Mutating a minibinder against a Mailhella type III secretion system chaperone

Our target is a type III secretion system chaperone from Mailhella, or possibly one domain of it: MASPLQQTADIITRAAGWEHATPDEEGCFHFSLEGGLDFSLFSPENRTGILLSSLGKAPESDEEVRRLAALAAGCLKKRRSVFSIGEHGLELHRAFPLSSASESFLIPEVRDFLNDLAWWKRQISGGGASMNKSSSPFSLPFGNWFPG

We start from this 91-residue minibinder: MSKGYRVEVSRSGYPVEWYARPGEEVKVYVVRVEREDGEEIPNDEMLEVVELAVEAFERALGRKPDIWLIGFPSPDPNVKYPDFALYVPKQ

Folding the sequences together gives this model.
């Protein structure tokens, strides 16, 4: 029987119409979408699943860090993905219990994460971040991606 | 009329182990800022809220946080205030 994390990855790939995914050497799954919407799926303790993506380098000034934090706090009613600022730069993640990873729960979570990711990439690209400024957000039930 | 805020710093079990190298302990502190009247914090107050959270963290722990996590997931969909989950320190 596949591990809970592998089962989660299988739900995602089947729903998206993607090829079966296998983890890297650390047990982490990596997904690349058109438009530069890349994310990882992993579980450091095998109980919590994490969707994670990079948003680029952290700003150097405390003023900009505080502005980004305020922007993130102001979005909480609409965008529930967790925005982080730290030594790994700017990141977006979403945590969920692996035991609750049914398709009906997981697909909305992944869709919301990807919509938040696309939104954050647009906000940061206006500030000169090294993200692709011309990327179109993934707007369908995320199943429109067809790996070659 | 100015509004008062309640500010609280507490430990959290939020899973941020991916920030730690193998064998390192990650400590997460949540700073919660609420309006004293219990109402939703409007967007034009959020910079002030962030400043209060940073001040409260620094006062409680004597240092700046290494990592800001904003939007700590809550199982309660009716949460009316932002959570700031702040990571402190590497070994």
């Amino acid at each position: 029987m596949a591990s809970p994390l592998q089962q989660t990855a299988d739900i995602i790939t089947r729903a998206a119409g993607w090829e079966h995914a296998t983890p890297d050497e650390e047990g982490c799954f990596h997904f690349s979408l058109e438009g530069g919407l890349d994310f990882s799926l992993f579980s450091p303790e095998n109980r919590t699943g994490i969707l994670l993506s990079s948003l680029g380098k952290a700003p150097e000034s405390d003023e900009e860090v505080r502005r980004l934090a305020a922007l993130a706090a102001g979005c909480l009613k609409k965008r529930r993905s967790v925005f982080s600022i730290g030594e790994h730069g700017l990141e977006l993640h979403r945590a969920f219990p692996l035991s609750s990873a049914s398709e009906s729960f997981l697909i909305p979570e992944v869709r919301d994460f990807l919509n938040d990711l696309a939104w954050w990439k647009r906000q940061i690209s206006g500030g000169g971040a090294s993200m692709n400024k011309s990327s179109s957000p993934f707007s369908l039930p995320f199943g429109n991606w067809f790996p070659g | 009329m100015s509004k008062g805020y309640r500010v609280e710093v507490s430990r959290s079990g939020y899973p941020v182990e991916w920030y730690a190298r193998p064998g390192e302990e990650v400590k997460v502190y949540v700073v919660r800022v609420e309006r004293e009247d219990g109402e939703e914090i409007p967007n034009d107050e959020m910079l002030e809220v962030v400043e209060l959270a940073v001040e409260a963290f620094e006062r409680a722990l004597g240092r700046k946080p290494d990592i800001w996590l904003i939007g700590f997931p809550s199982p309660d969909p009716n949460v009316k205030y932002p959570d700031f989950a702040l990571y402190v320190p590497k070994q």

At the site, the binder's third strand pairs with a target strand, its Trp68 and Ile70 making backbone hydrogen bonds to target Ile85 and Phe83. The binder's first helix lays Met46, Leu47 and Val50 against an alanine-rich target helix. Binder Trp18 rests on target Phe42, Ile50 and His93, while binder Glu40 and Lys64 form salt bridges with target Lys77 and Asp62.

The structures, and every verdict on whether a mutation strengthens, weakens or maintains binding, are computed rather than measured. Each trial mutates the best binder so far, the parent sequence, and only mutations that rank higher are carried forward.

We begin with tyrosine in place of Trp18, arginine in place of Val54 and serine in place of Phe84. The design ranks far lower. Tyr18 keeps target Ile50 and His93 but loses Phe42, Ser84 gives up the packing on target Ala73, and Arg54 finds no lasting partner. Lost hydrophobic contact is a plausible cause, though we cannot single out one mutation.

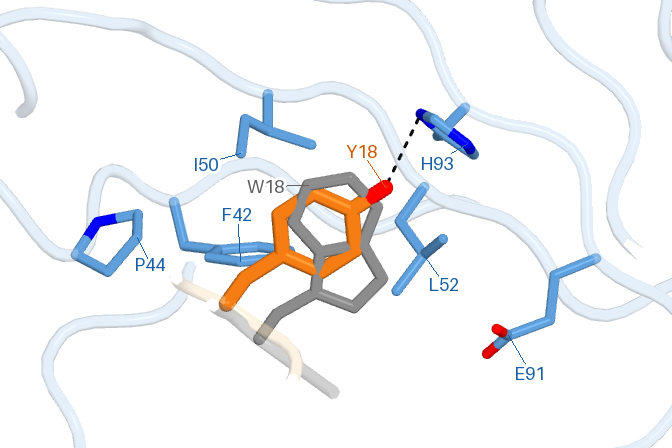
Tyrosine in place of Trp18, with the old side chain gray, the new one orange, and target residues including Phe42, Ile50 and His93 blue. Dashes in these pictures mark polar contacts in a single prediction; the text counts only contacts that most of the models share.

With aspartate in place of Asn43, predicted binding is weaker. The asparagine sits against target Gly74, whereas the aspartate only grazes Gly74 and Lys77. A charged group may be harder to settle against this helix than a neutral amide.

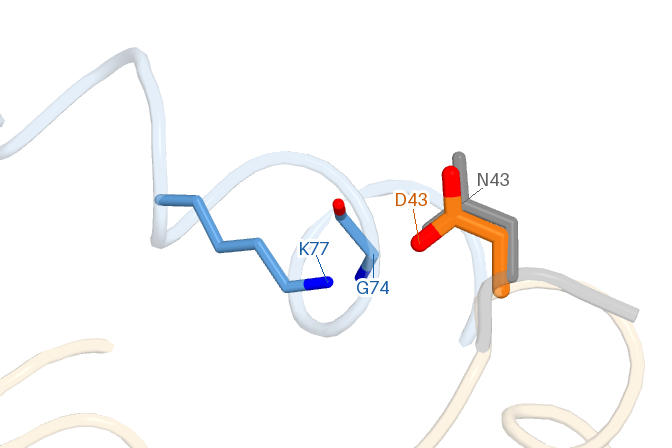
Aspartate in place of Asn43, beside target Gly74 and Lys77.

The next trial combines tyrosine in place of Pro15, glutamine in place of Ile70 and tryptophan in place of Gly71. By the model, this design is far less likely to bind. Ile70 had nestled against target Ala69, Ala72 and Ala73, while the other two residues only skimmed the target. The mutant cannot be placed reliably, so we have no new contacts to read.

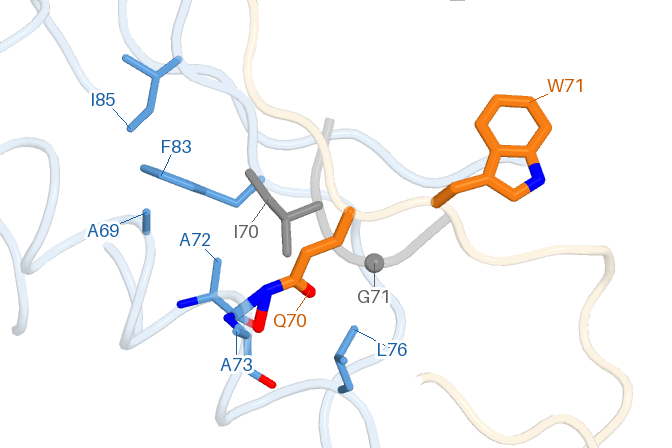
Glutamine in place of Ile70 and tryptophan in place of Gly71, near target Ala69, Ala72, Ala73 and Phe83.

Lysine in place of Ile67 ranks far lower. The isoleucine, on the pairing strand, lies against target Gly86, and the mutant's binding position is uncertain. This parent sequence may depend on that contact, but the cause is unresolved.

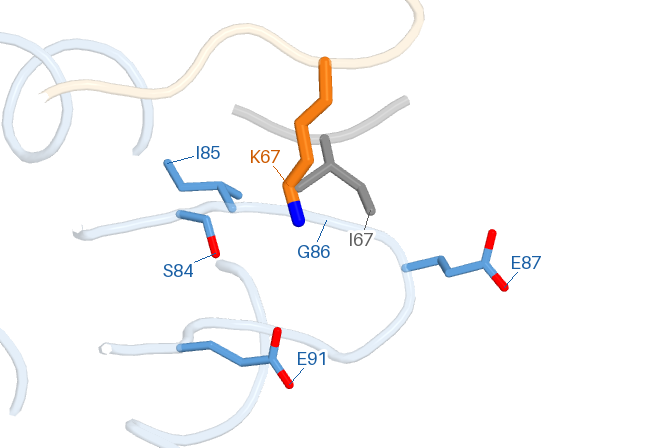
Lysine in place of Ile67, near target Ser84, Gly86 and Glu91.

Tyrosine in place of Ile70 makes predicted binding far weaker. Again no dependable complex emerges. Since Ile70 both meets the target's alanines and hydrogen-bonds to its Phe83 backbone, I infer that a large ring fits poorly here and may disturb the strand pairing.

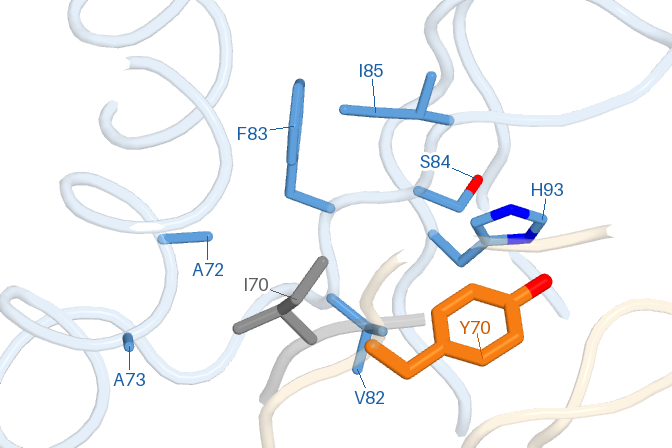
Tyrosine in place of Ile70, with target Ala72, Ala73 and Phe83.

On the first helix, valine in place of Glu51 is computed to be unfavorable. Both side chains only brush target Arg66, yet the binder shifts, and its Trp18 loses target His93. Removing a negative charge near the arginine could matter, as could valine's poorer fit to a helix; the local contacts do not settle it.

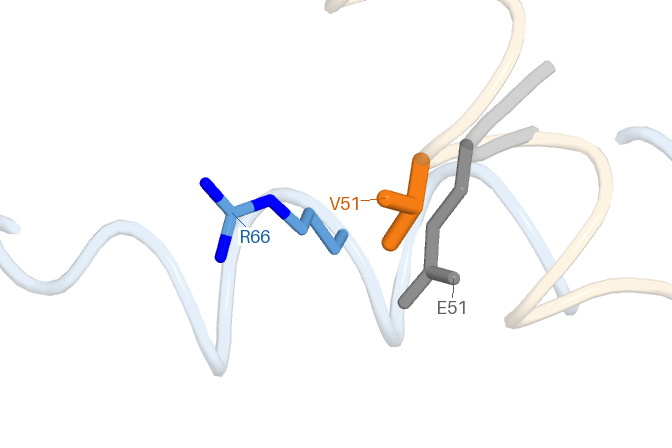
Valine in place of Glu51, beside target Arg66.

Now take arginine in place of Gly4, threonine in place of Ser10 and methionine in place of Tyr19. This design ranks higher and becomes the parent sequence. Positions 4 and 10 make no persistent target contact before or after. Met19 gives up the tyrosine's hydrogen bonds to target Ser84 and Glu91, but neighboring Trp18 gains target Pro44 and Leu52. Perhaps the loop now seats its tryptophan better, although the credit belongs to the three mutations as a group.

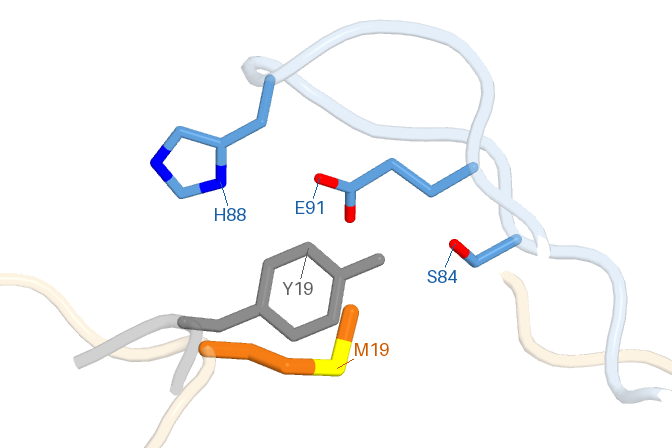
Methionine in place of Tyr19, with target Ser84, His88 and Glu91.

With lysine in place of Arg21 and glutamine in place of Pro82, predicted binding is stronger, and both are carried forward. Position 21 loses its salt bridge to target Glu87 in this structure. On the fourth strand, Gln82 rests on target Ala73, where proline had only grazed Leu76, and binder Asn43 gains a hydrogen bond to the backbone of target Gly74. A closer fit along the target helix may explain the pair's gain.

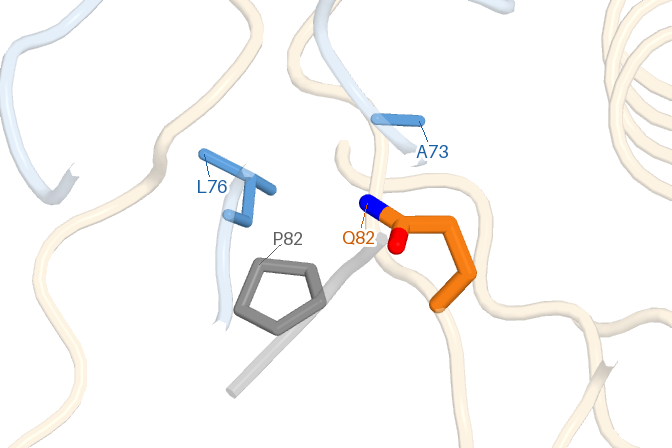
Glutamine in place of Pro82, near target Ala73 and Leu76, with the old binder superimposed on the new pose.

Alanine in place of Leu69, together with glutamine in place of Ile70, ranks far lower. Ala69 hardly reaches the target, where leucine had covered Val82 and Ser84. Gln70 keeps target Ala72 and Ala73 but loses Ala69, Leu76 and the backbone bond to Phe83. Both packing and strand pairing appear to suffer.

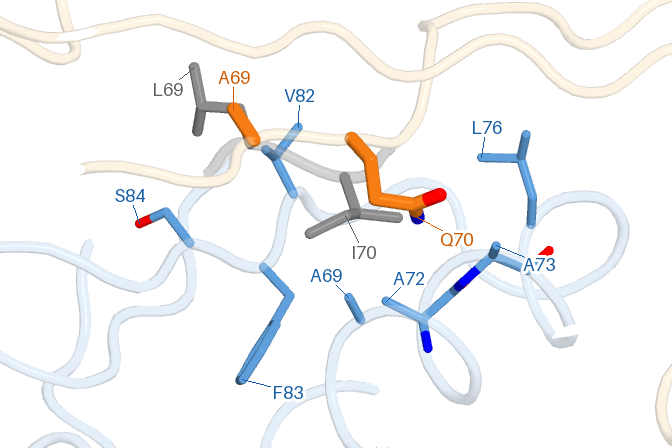
Alanine in place of Leu69 and glutamine in place of Ile70, with target Ala72, Ala73, Val82 and Phe83.

Glycine in place of Leu69 and glutamate in place of Asn78 are computed to be strongly unfavorable. Glycine has no side chain to cover target Val82 and Ser84, and loop position 78 loses a faint contact with target Lys77. I suspect the missing leucine, though this trial does not isolate it.

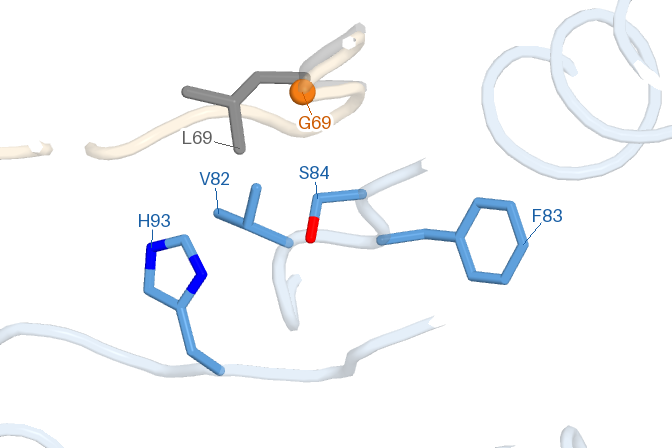
Glycine in place of Leu69, opposite target Val82, Phe83 and Ser84.

Arginine in place of Leu69 ranks lower. It preserves the packing on target Val82 and Ser84 and even adds a hydrogen bond to Ser84, so the contacts alone do not explain the drop. Partly burying a charge may cost more than the bond returns.

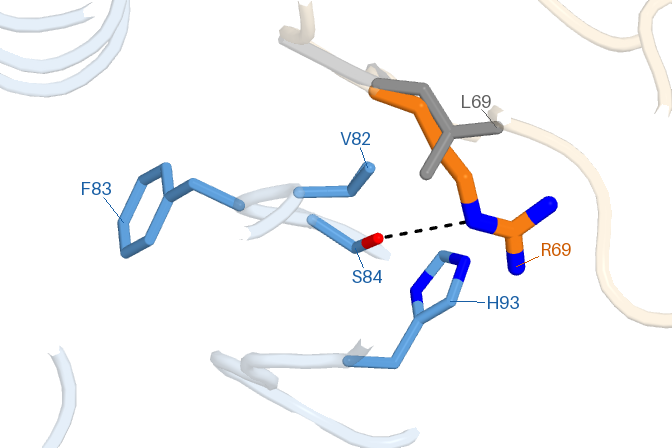
Arginine in place of Leu69, with target Val82, Ser84 and His93.

Glutamate in place of Lys64 leaves the design less likely to bind, by the model. The salt bridge to target Asp62 becomes a meeting of two negative charges, making repulsion the natural interpretation.

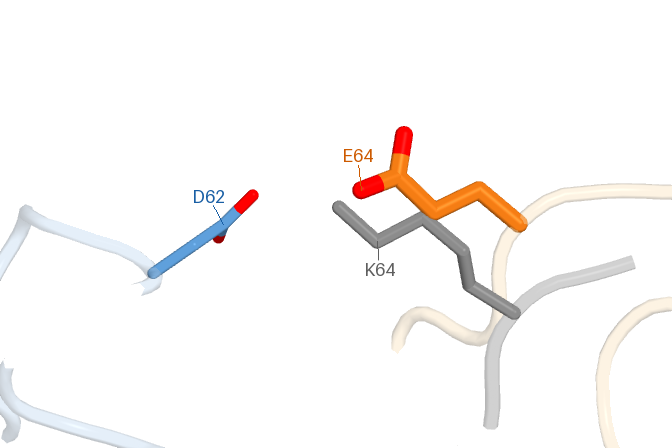
Glutamate in place of Lys64, beside target Asp62.

Proline in place of Phe72 is computed to be favorable and joins the parent sequence. In the loop just beyond the pairing strand, phenylalanine had no stable target contact, whereas proline lies against target Leu76 and Arg80. Binder Ile70 loses its own contact with Leu76, but the new packing, perhaps helped by a stiffer loop, seems to outweigh that.

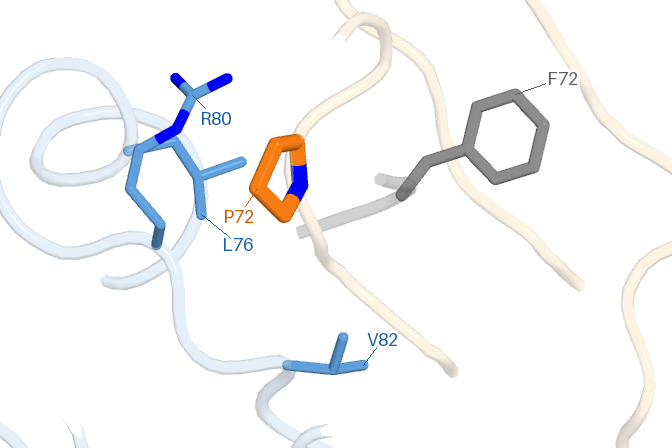
Proline in place of Phe72, with target Leu76, Arg80 and Val82.

We return to lysine in place of Ile67, now in the current parent sequence. It ranks about the same and is not kept. Lysine trades contact with target His88 for Gly86 and a salt bridge to Glu91, while binder Glu51 loses its bridge to target Arg66. These changes may cancel. Notice that this same mutation ranked far lower earlier, so its effect depends on the surrounding sequence.

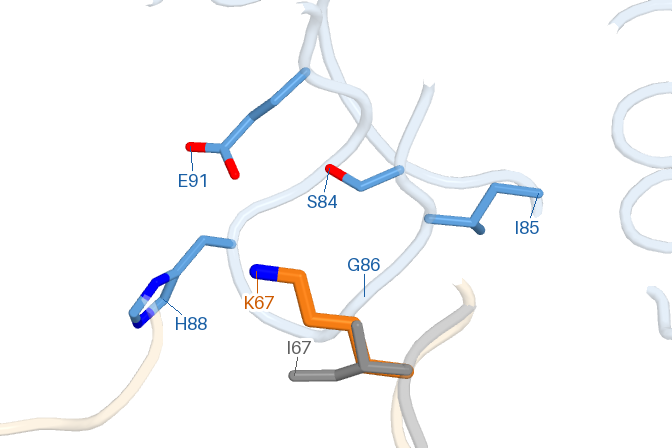
Lysine in place of Ile67, with target Gly86, His88 and Glu91.

Proline in place of Val79 weakens predicted binding. The valine's backbone hydrogen bond to target Lys77 disappears, as does the one from binder Pro77, and binder Pro72 loses target Leu76. Proline's constrained backbone probably reshapes this loop.

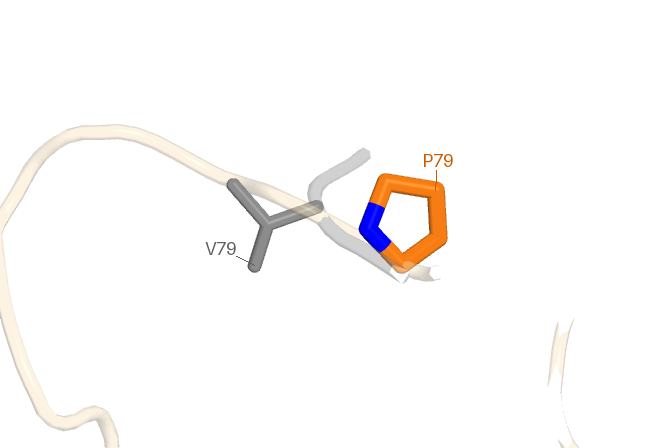
Proline in place of Val79, with no target residue near enough to draw.

With leucine in place of Ile67, predicted binding is essentially unchanged, and the parent sequence stays. Leucine loses target His88 and only skims Ser84, Ile85 and Gly86, suggesting that the His88 contact contributes little here.

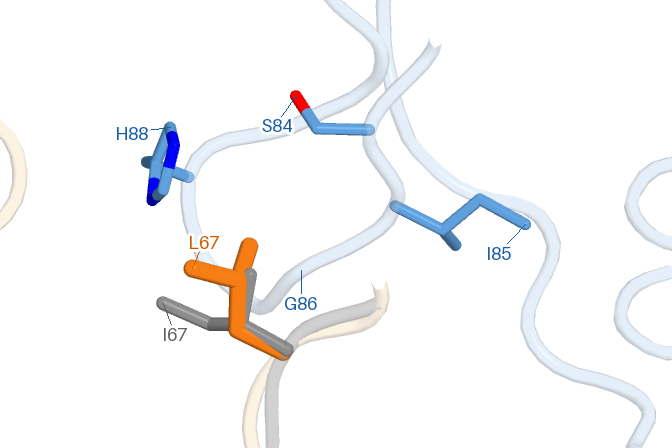
Leucine in place of Ile67, near target Ser84, Ile85, Gly86 and His88.

Alanine in place of Val28, with histidine in place of Leu69, ranks about level, and neither is kept. Position 28 has no regular target contact in either form. His69 retains target Val82 and Ser84, hydrogen-bonds to Ser84 and reaches His93, while binder Trp18 loses target Leu52. A sizable, mostly uncharged side chain seems acceptable at position 69.

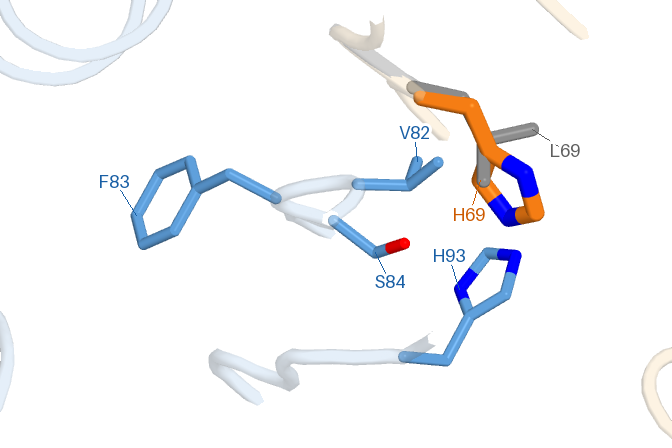
Histidine in place of Leu69, with target Val82, Ser84 and His93.

Consider leucine in place of Val50, leucine in place of Ile67 and histidine in place of Gln82. Predicted binding is far weaker. Leu50 keeps target Ala69 but loses Arg66 and Ala70, His82 loses target Ala73, and the binder shifts. Because Leu67 alone was neutral, suspicion falls on the other two mutations, which may fit poorly against the target helix.

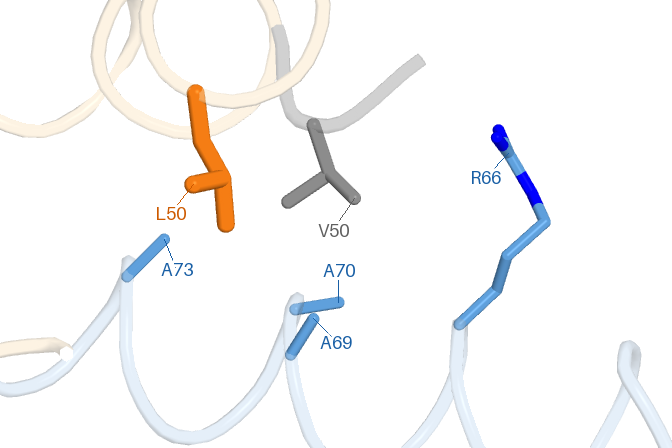
Leucine in place of Val50, with target Arg66, Ala69, Ala70 and Ala73.

The best design therefore carries Arg4, Thr10, Met19, Lys21, Pro72 and Gln82. It ranks far higher than the start, and its interface is predicted with confidence.

Here is its sequence: MSKRYRVEVTRSGYPVEWMAKPGEEVKVYVVRVEREDGEEIPNDEMLEVVELAVEAFERALGRKPDIWLIGPPSPDPNVKYQDFALYVPKQ

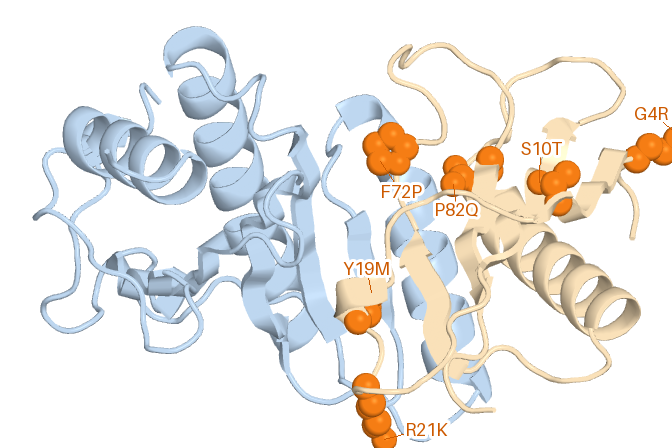
The whole final complex, with the target pale blue, the binder pale orange and the side chains that differ from the start as orange spheres.

So what does this target want? The predictions favor a binder strand paired through Trp68 and Ile70 to target Ile85 and Phe83. They favor a branched hydrophobic isoleucine at position 70 and a substantial, uncharged side chain at 69, while position 67 is forgiving only in the improved sequence. Against the target helix they favor hydrophobic Met46, Leu47, Val50 and Phe84, with the neutral amides Asn43 and Gln82. In the binder's loops, the broad ring of Trp18 covers the patch around target Phe42 and Ile50, Pro72 meets target Leu76 and Arg80, and the backbone at 77 and 79 bonds to target Lys77. Binder Lys21, Glu40, Glu51 and Lys64 complement target Glu87, Lys77, Arg66 and Asp62, respectively, in the final model.

The predictions argue against tyrosine at binder position 70, arginine at 69, a negative charge at 43 or 64, valine at 51 and proline at 79. Less certainly, because these came with other mutations, they also discourage glutamine at 70, smaller side chains at 18, 69 or 84, leucine at 50 and histidine at 82.